# Mutating a minibinder against an Actinomycetes DUF4240 domain-containing protein

Target sequence: MNTNEFWALIGEAARDGGTPDTVADRAATALARRDPSEIVGFERHLRRVLDASYKVDLFGAAYLVNGGCSDEGFDAFRGWLMVQGREAFARAVGEPDSLAELAAVRRAALTGEELGSERMLGVAATAHREATGEGLPEEPATKRPNTDDFWDFDDEDEVRRRFPRLAALFNEAPAE

Starting binder sequence: SLRWSDRYIPDSPAGQIVERFQALGRELVRTGSPEAIAPMAAFLRTLDEKQREAGLTIIRFAVDEELVRRLLEALAQ

Predicted starting complex, target first:
Amino acid sequence: MNTNEFWALIGEAARDGGTPDTVADRAATALARRDPSEIVGFERHLRRVLDASYKVDLFGAAYLVNGGCSDEGFDAFRGWLMVQGREAFARAVGEPDSLAELAAVRRAALTGEELGSERMLGVAATAHREATGEGLPEEPATKRPNTDDFWDFDDEDEVRRRFPRLAALFNEAPAE
Amino acid sequence: SLRWSDRYIPDSPAGQIVERFQALGRELVRTGSPEAIAPMAAFLRTLDEKQREAGLTIIRFAVDEELVRRLLEALAQ
């Protein structure tokens, strides 16, 4: 499975909307019809996307939007972000403040809903069990950046400097 | 000053305000009806000017202009 096929499968699953978990279920159903080697290929591509997007500033943005974020929470947040599409994902990785452009993020500021999909992270495992009756082959652990790169996500000045648009939605009084 | 992400501190006075704002916000998004507008307008009137403007800014970003207009009309009464 190549990059275009990975994103096309997610994009097709997301076409008719729904919750991120509903999209994940459709993706798993579609993937389960593929050869087991393609299912494993999807998991490998998903792990590459997670490795490439493990960025401190994106983590800080997820922390701001969700009101806190563990490593597992950051994985789930990026699962949700995959559902938003390839372009939105790539833009957010390079410019996390661009998350403020997403309707789901603006809505979360009003509703308090948490943005995440653990089920999106399990699409290949679900599909492989459906197709073969077995779980995925063993996969390498997700790599994380050096913790020395982390800044204090509770530091309001750093948040405002890095994410002025998200901070206006989640962290400060705009009328000042 | 009030932060709208203070939901992780729900027992504080600020956290209680955020929780109520977001509960009313969920109703506003789900229905968009007069029944959801009046309670939000009433709640916004209980806030100080800075808090009210912060809430209105979030609403303007999250819902369509028609709903915002109806909310502002209700708030003016």

All structures and outcomes here are computed predictions, not laboratory measurements.

## 1. Binder position 62

After Ala62 to Glu, does the binder hold the target more or less avidly?

Result: Far less avidly, the prediction says. Ala62, in helix 3, rests against target Leu110, whereas the variant has no reliable bound arrangement. A larger, charged side chain probably fits badly against this hydrophobic neighbour. The starting design remains the running best.

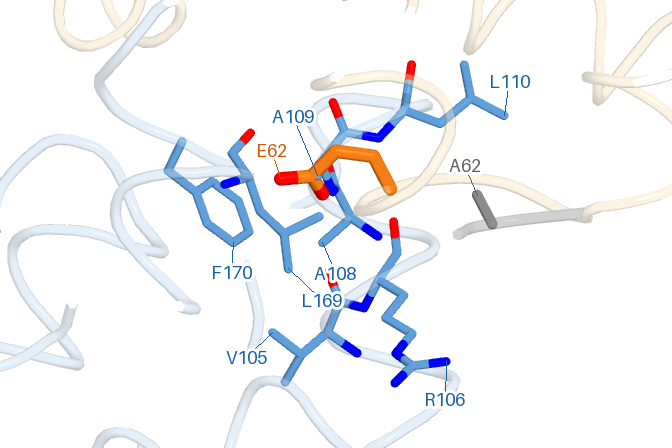
Ala62 to Glu, overlaid on the earlier pose near target Arg106, Leu110 and Leu169, with the old side chain gray, the new orange and target residues blue. Here and below, any dashes link polar atoms that lie close in one sampled model; the text follows the consensus of the predictions, so the two can differ.

## 2. Binder position 3

Might the Arg3 to Ile variant bind more poorly?

Result: No; predicted binding is similar. The loop residue Arg3 forms a salt bridge with target Glu156, while isoleucine finds no lasting partner, so the bridge seems dispensable. The mutation is not kept.

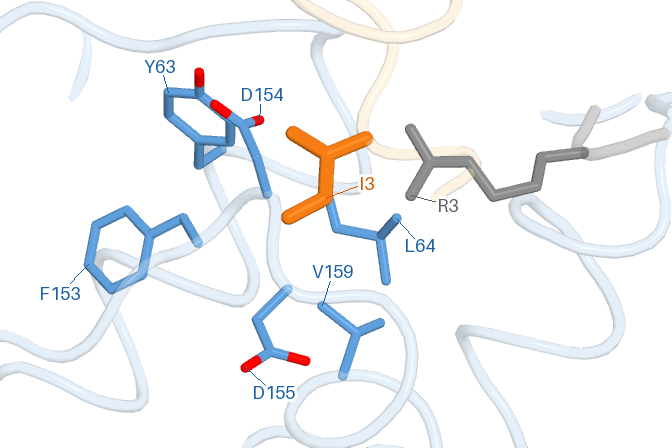
Arg3 to Ile near target Phe153 and Asp154, with the old binder overlaid on the new pose.

## 3. Binder position 54

Is it correct that the Ala54 to Lys variant outperforms the running best?

Result: Yes; it is predicted to bind better. Ala54, in helix 3, lies against target Pro174. Lysine instead hydrogen-bonds to the backbone of target Ala168, plausibly because its long side chain reaches a carbonyl near a helix end. This variant becomes the running best.

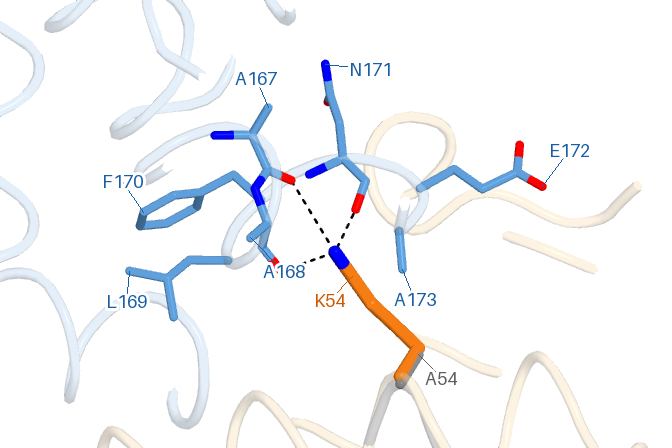
Ala54 to Lys beside target residues Ala167 through Ala173.

## 4. Binder positions 8 and 22

Should Tyr8 to Lys with Gln22 to Arg go into affinity maturation?

Result: No; the pair is predicted to undermine binding. Loop position 8 loses its packing and backbone hydrogen bond with target Gly67. In helix 1, Arg22 keeps glutamine's contacts with target Thr111 and Gly112 but not Leu110. The binder's Arg3 also loses its salt bridge, although new contacts form near the N-terminus. Neither mutation can be blamed alone.

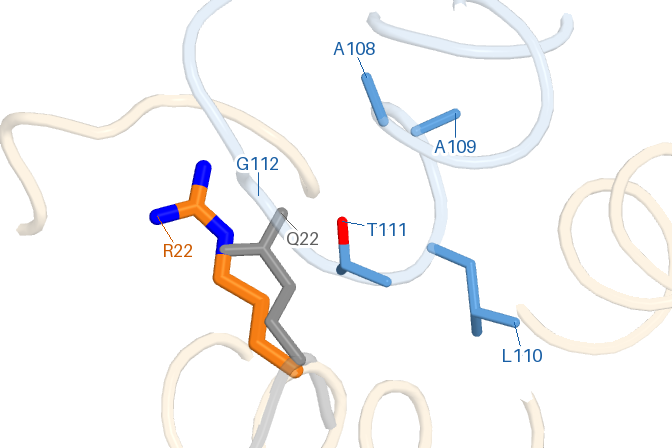
Gln22 to Arg beside target Leu110, Thr111 and Gly112.

## 5. Binder positions 3 and 21

How would Arg3 to Met with Phe21 to Ile change engagement with the target?

Result: Modelled engagement weakens greatly, leaving no dependable pose. Previously, Arg3 paired with target Glu156, and Phe21 in helix 1 leaned on target Leu110. Since position 3 tolerates isoleucine, losing the aromatic ring is the likelier cause, though it is not tested separately.

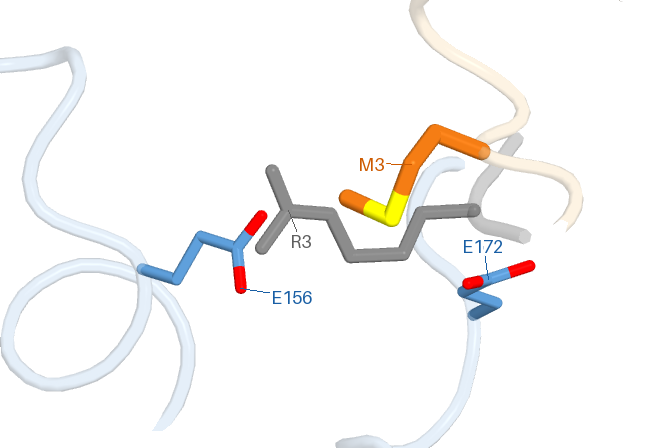
Arg3 to Met with target Glu156 and Glu172.

## 6. Binder position 22

After Gln22 to Ser, is the target bound more or less avidly?

Result: Much less avidly, as computed. Glutamine lies across target Leu110, Thr111 and Gly112, where a helix gives way to a loop. The serine variant cannot be placed with confidence, which suggests its side chain is too short to cover this surface.

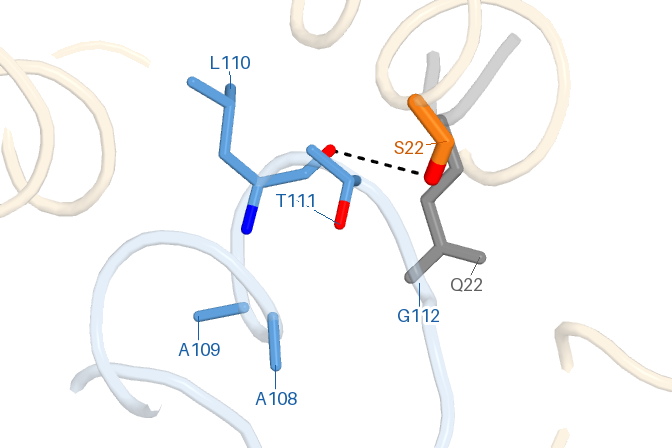
Gln22 to Ser beside target Leu110, Thr111 and Gly112.

## 7. Binder positions 26 and 58

Might Arg26 to Ser with Ile58 to Phe make binding poorer?

Result: Yes, far poorer binding is expected. Arg26, in helix 1, touches target Thr111 and hydrogen-bonds to its backbone, while Ile58, in helix 3, fits against target Ala109 and Leu110. The variant gives no convincing complex. Serine may lack reach, phenylalanine may crowd the interface, or both.

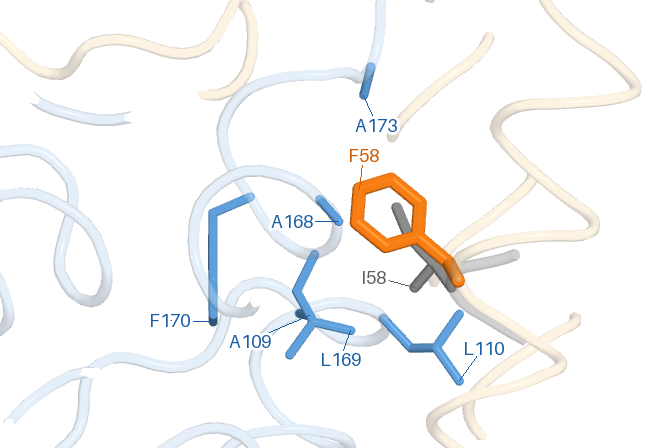
Ile58 to Phe among target Ala109, Leu110, Leu169 and Phe170.

## 8. Binder positions 54 and 63

Is it correct that Lys54 to Tyr with Val63 to Ala beats the running best?

Result: No; it is predicted to underperform. Tyrosine trades lysine's hydrogen bond to target Ala168 for bonds to the target backbone at Ala167, Phe170, Asn171 and Glu172, and adds packing. Loop position 63 loses a faint contact with target Leu110. The richer contacts do not explain the decline, and either mutation could be responsible.

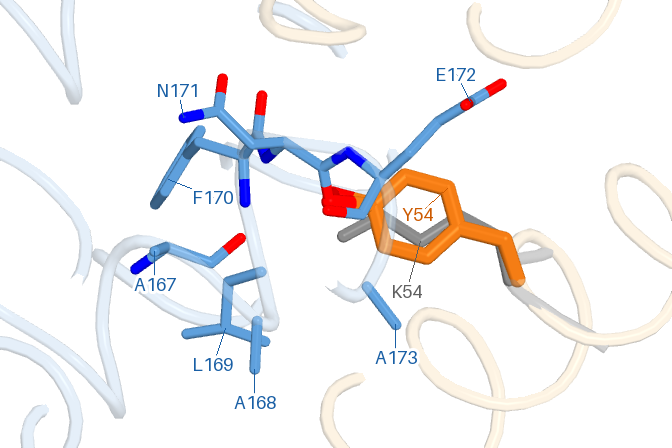
Lys54 to Tyr beside target residues Ala167 through Ala173.

## 9. Binder positions 3 and 7

Should Arg3 to Tyr with Arg7 to Tyr enter affinity maturation?

Result: No; computed binding suffers. Tyr3 gives up the salt bridge to target Glu156 and only grazes target Glu172. In the same binder loop, Tyr7 loses arginine's hydrogen bonds to the backbone of target Leu64 and Phe170. Given the earlier tolerance at position 3, position 7 is the stronger suspect.

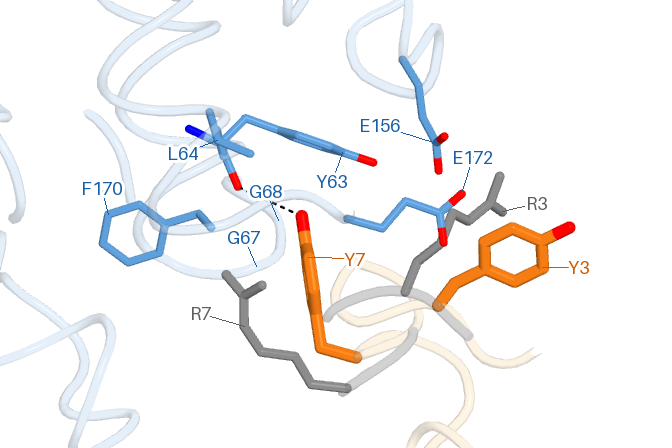
Arg3 to Tyr and Arg7 to Tyr, with target Leu64, Glu156, Phe170 and Glu172.

## 10. Binder position 26

How would Arg26 to Gly alter engagement?

Result: Predicted engagement weakens sharply. Arginine both presses against target Thr111 and hydrogen-bonds to its backbone, whereas glycine scarcely reaches it. That lost grip probably matters, and glycine's flexibility may also destabilize the binder's helix 1.

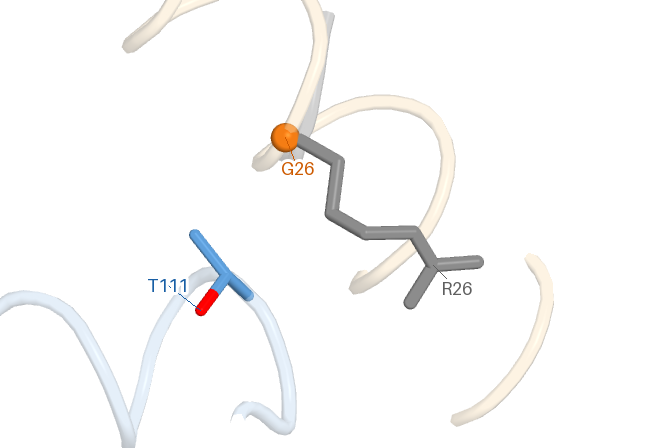
Arg26 to Gly beside target Thr111.

## 11. Binder positions 22 and 25

After Gln22 to Met and Gly25 to Ser, does the binder bind more or less avidly?

Result: Far less avidly, by prediction, with no trustworthy pose. In the running best, Gln22 covers target Leu110 through Gly112, and Gly25, a helical turn away, brushes target Leu110 and Thr111. Methionine removes a polar tip and serine may crowd a close approach, but their effects cannot be separated.

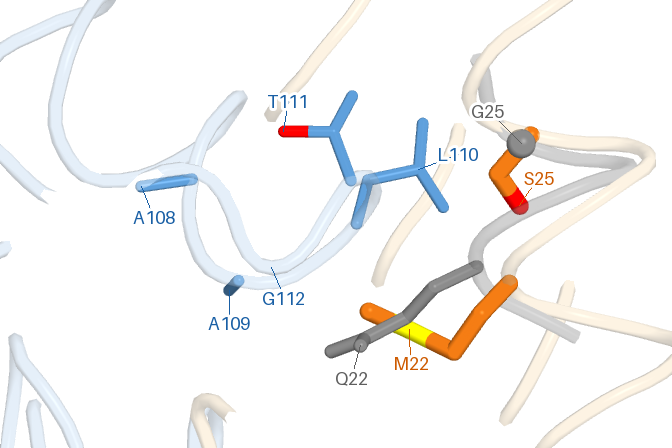
Gln22 to Met and Gly25 to Ser beside target residues Ala108 through Gly112.

## 12. Binder positions 5 and 62

Might the variant with Ser5 to Ala and Ala62 to Gly bind more poorly?

Result: Yes, poorer binding is expected. Loop position 5, previously in light contact, gains a backbone-to-backbone hydrogen bond with target Phe170. Gly62, however, only skims target Arg106 and Leu110. Losing alanine's methyl group against that leucine may outweigh the gain, although this pair cannot prove it.

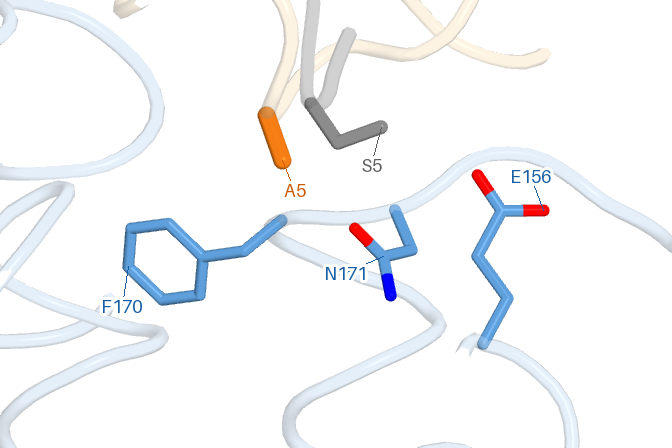
Ser5 to Ala with target Glu156, Phe170 and Asn171.

## 13. Binder positions 3 and 61

Is it correct that Arg3 to Ile with Phe61 to Met outperforms the running best?

Result: No; predicted performance is on par, so neither mutation is kept. Ile3 again forfeits the salt bridge. In helix 3, Met61 preserves phenylalanine's packing against target Arg106 and Leu169 and its backbone hydrogen bond to that arginine. An aromatic ring appears unnecessary here.

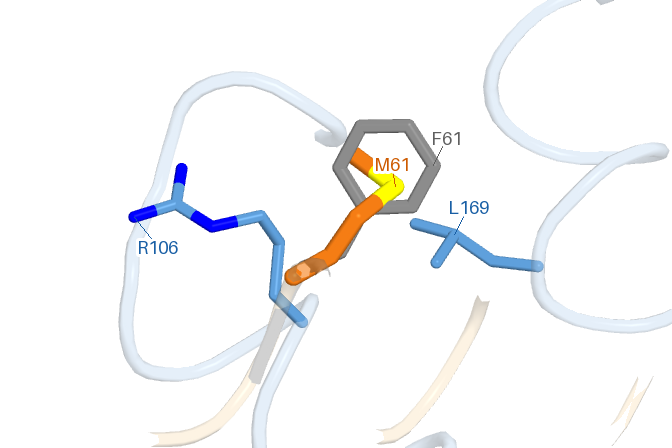
Phe61 to Met with target Arg106 and Leu169.

## 14. Binder position 7

Should Arg7 to Asp go into affinity maturation?

Result: No; it is expected to undermine binding. The hydrogen bonds to the backbone of target Leu64 and Phe170 vanish, probably because aspartate is short and cannot donate to carbonyls. The binder also shifts, losing the Arg3 salt bridge and the contact between its Phe61 and target Leu169.

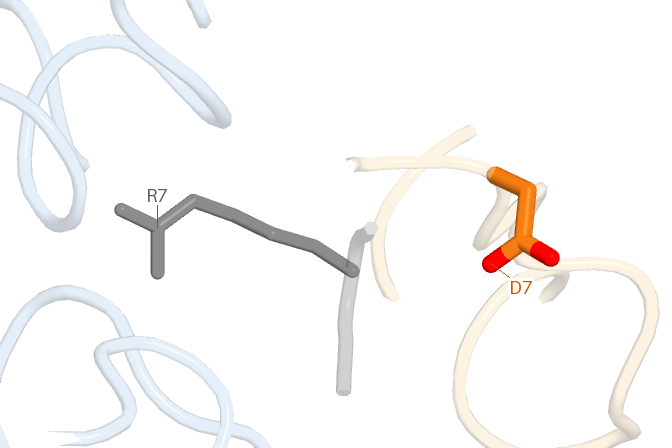
Arg7 to Asp, with the old binder overlaid on the new pose and no target residue near enough to draw.

## 15. Binder positions 8 and 40

How would Tyr8 to Lys with Met40 to Gln change engagement?

Result: Computed engagement is much weaker, and the binder's placement becomes uncertain. Beforehand, Tyr8 held target Gly67, and Met40 in helix 2 lightly touched target Leu110. Both variants containing Lys8 fare worse, but neither isolates it, and polar Gln40 might also disturb the binder's own packing.

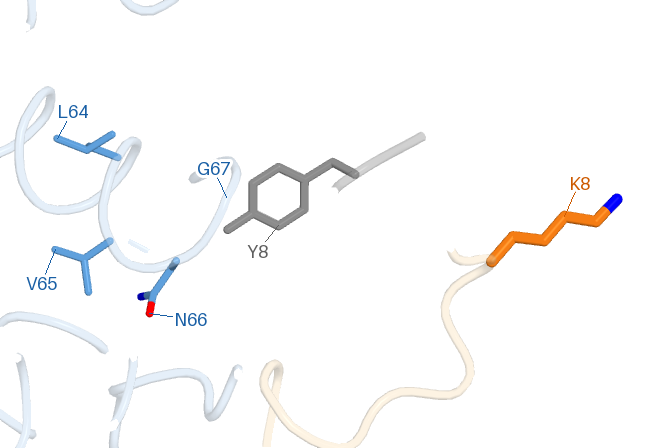
Tyr8 to Lys, overlaid on the earlier pose beside target residues Leu64 through Gly67.

## 16. Binder positions 22 and 61

After Gln22 to Arg and Phe61 to Ala, is the target held more or less avidly?

Result: Far more avidly, the prediction says, making this the running best. Arg22 contacts target Thr111 and Gly112 but no longer Leu110, while Ala61 retains phenylalanine's contacts with target Arg106 and Leu169. The binder shifts: its Trp4 gains a backbone-to-backbone hydrogen bond with target Phe170, its Ile58 reaches target Leu169, and its Arg3 loses the bridge to target Glu156. Since Arg22 also appears in the poorer variant 4, removing the ring may be what lets the binder resettle, but neither mutation is tested alone.

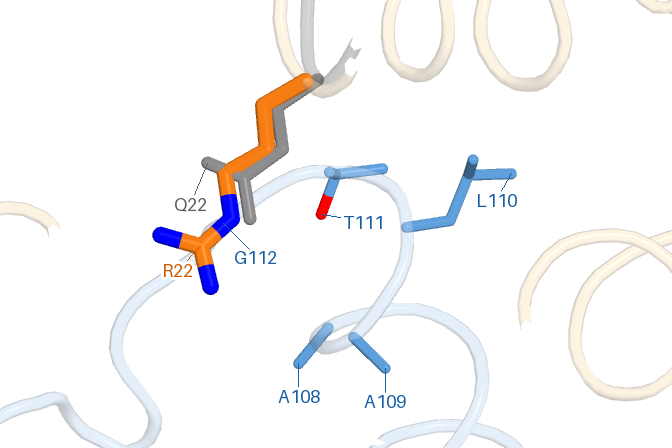
Gln22 to Arg beside target residues Ala108 through Gly112.

## What this target wants from a binder

The best design carries Gln22 to Arg, Ala54 to Lys and Phe61 to Ala, and is predicted to bind far better than the start.

Final binder sequence: SLRWSDRYIPDSPAGQIVERFRALGRELVRTGSPEAIAPMAAFLRTLDEKQREKGLTIIRAAVDEELVRRLLEALAQ

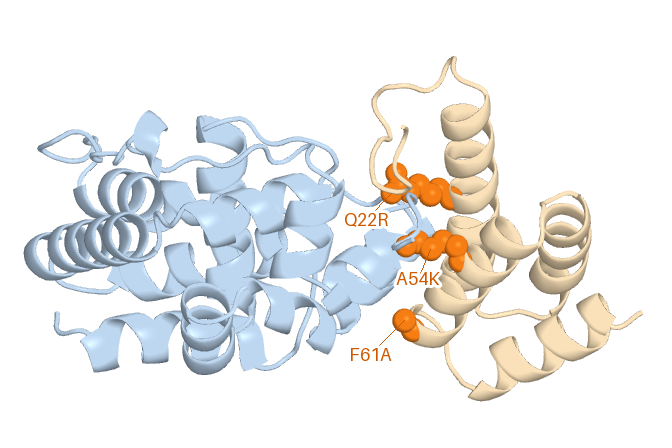
The final complex, with the target pale blue, the binder pale orange and side chains that differ from the start as orange spheres.

The predictions favor hydrophobic packing around target Leu110, supplied by the binder's Phe21, Ile58 and small Ala62. Near target Thr111 they favor long, polar side chains at binder positions 22 and 26, alongside the unmutated Val29. Binder position 61 needs no ring, and alanine does best there when paired with Arg22.

Farther out, they favor long hydrogen-bond donors. In the final complex, binder Lys54 reaches the backbone of target Ala167, Ala168 and Asn171, and binder Arg7 bonds to target Gly112 and Glu114. Binder Trp4 and Ser5 hold target Phe170 through their backbones. Binder Arg3 now pairs with target Asp154, though it seemed replaceable earlier.

In the binder, the predictions argue against acidic residues at 7 and 62 and against very short side chains at 22 and 26. Replacing Tyr8 or Phe21, or enlarging Gly25 or Ile58, also looks risky, though that evidence comes only from paired mutations.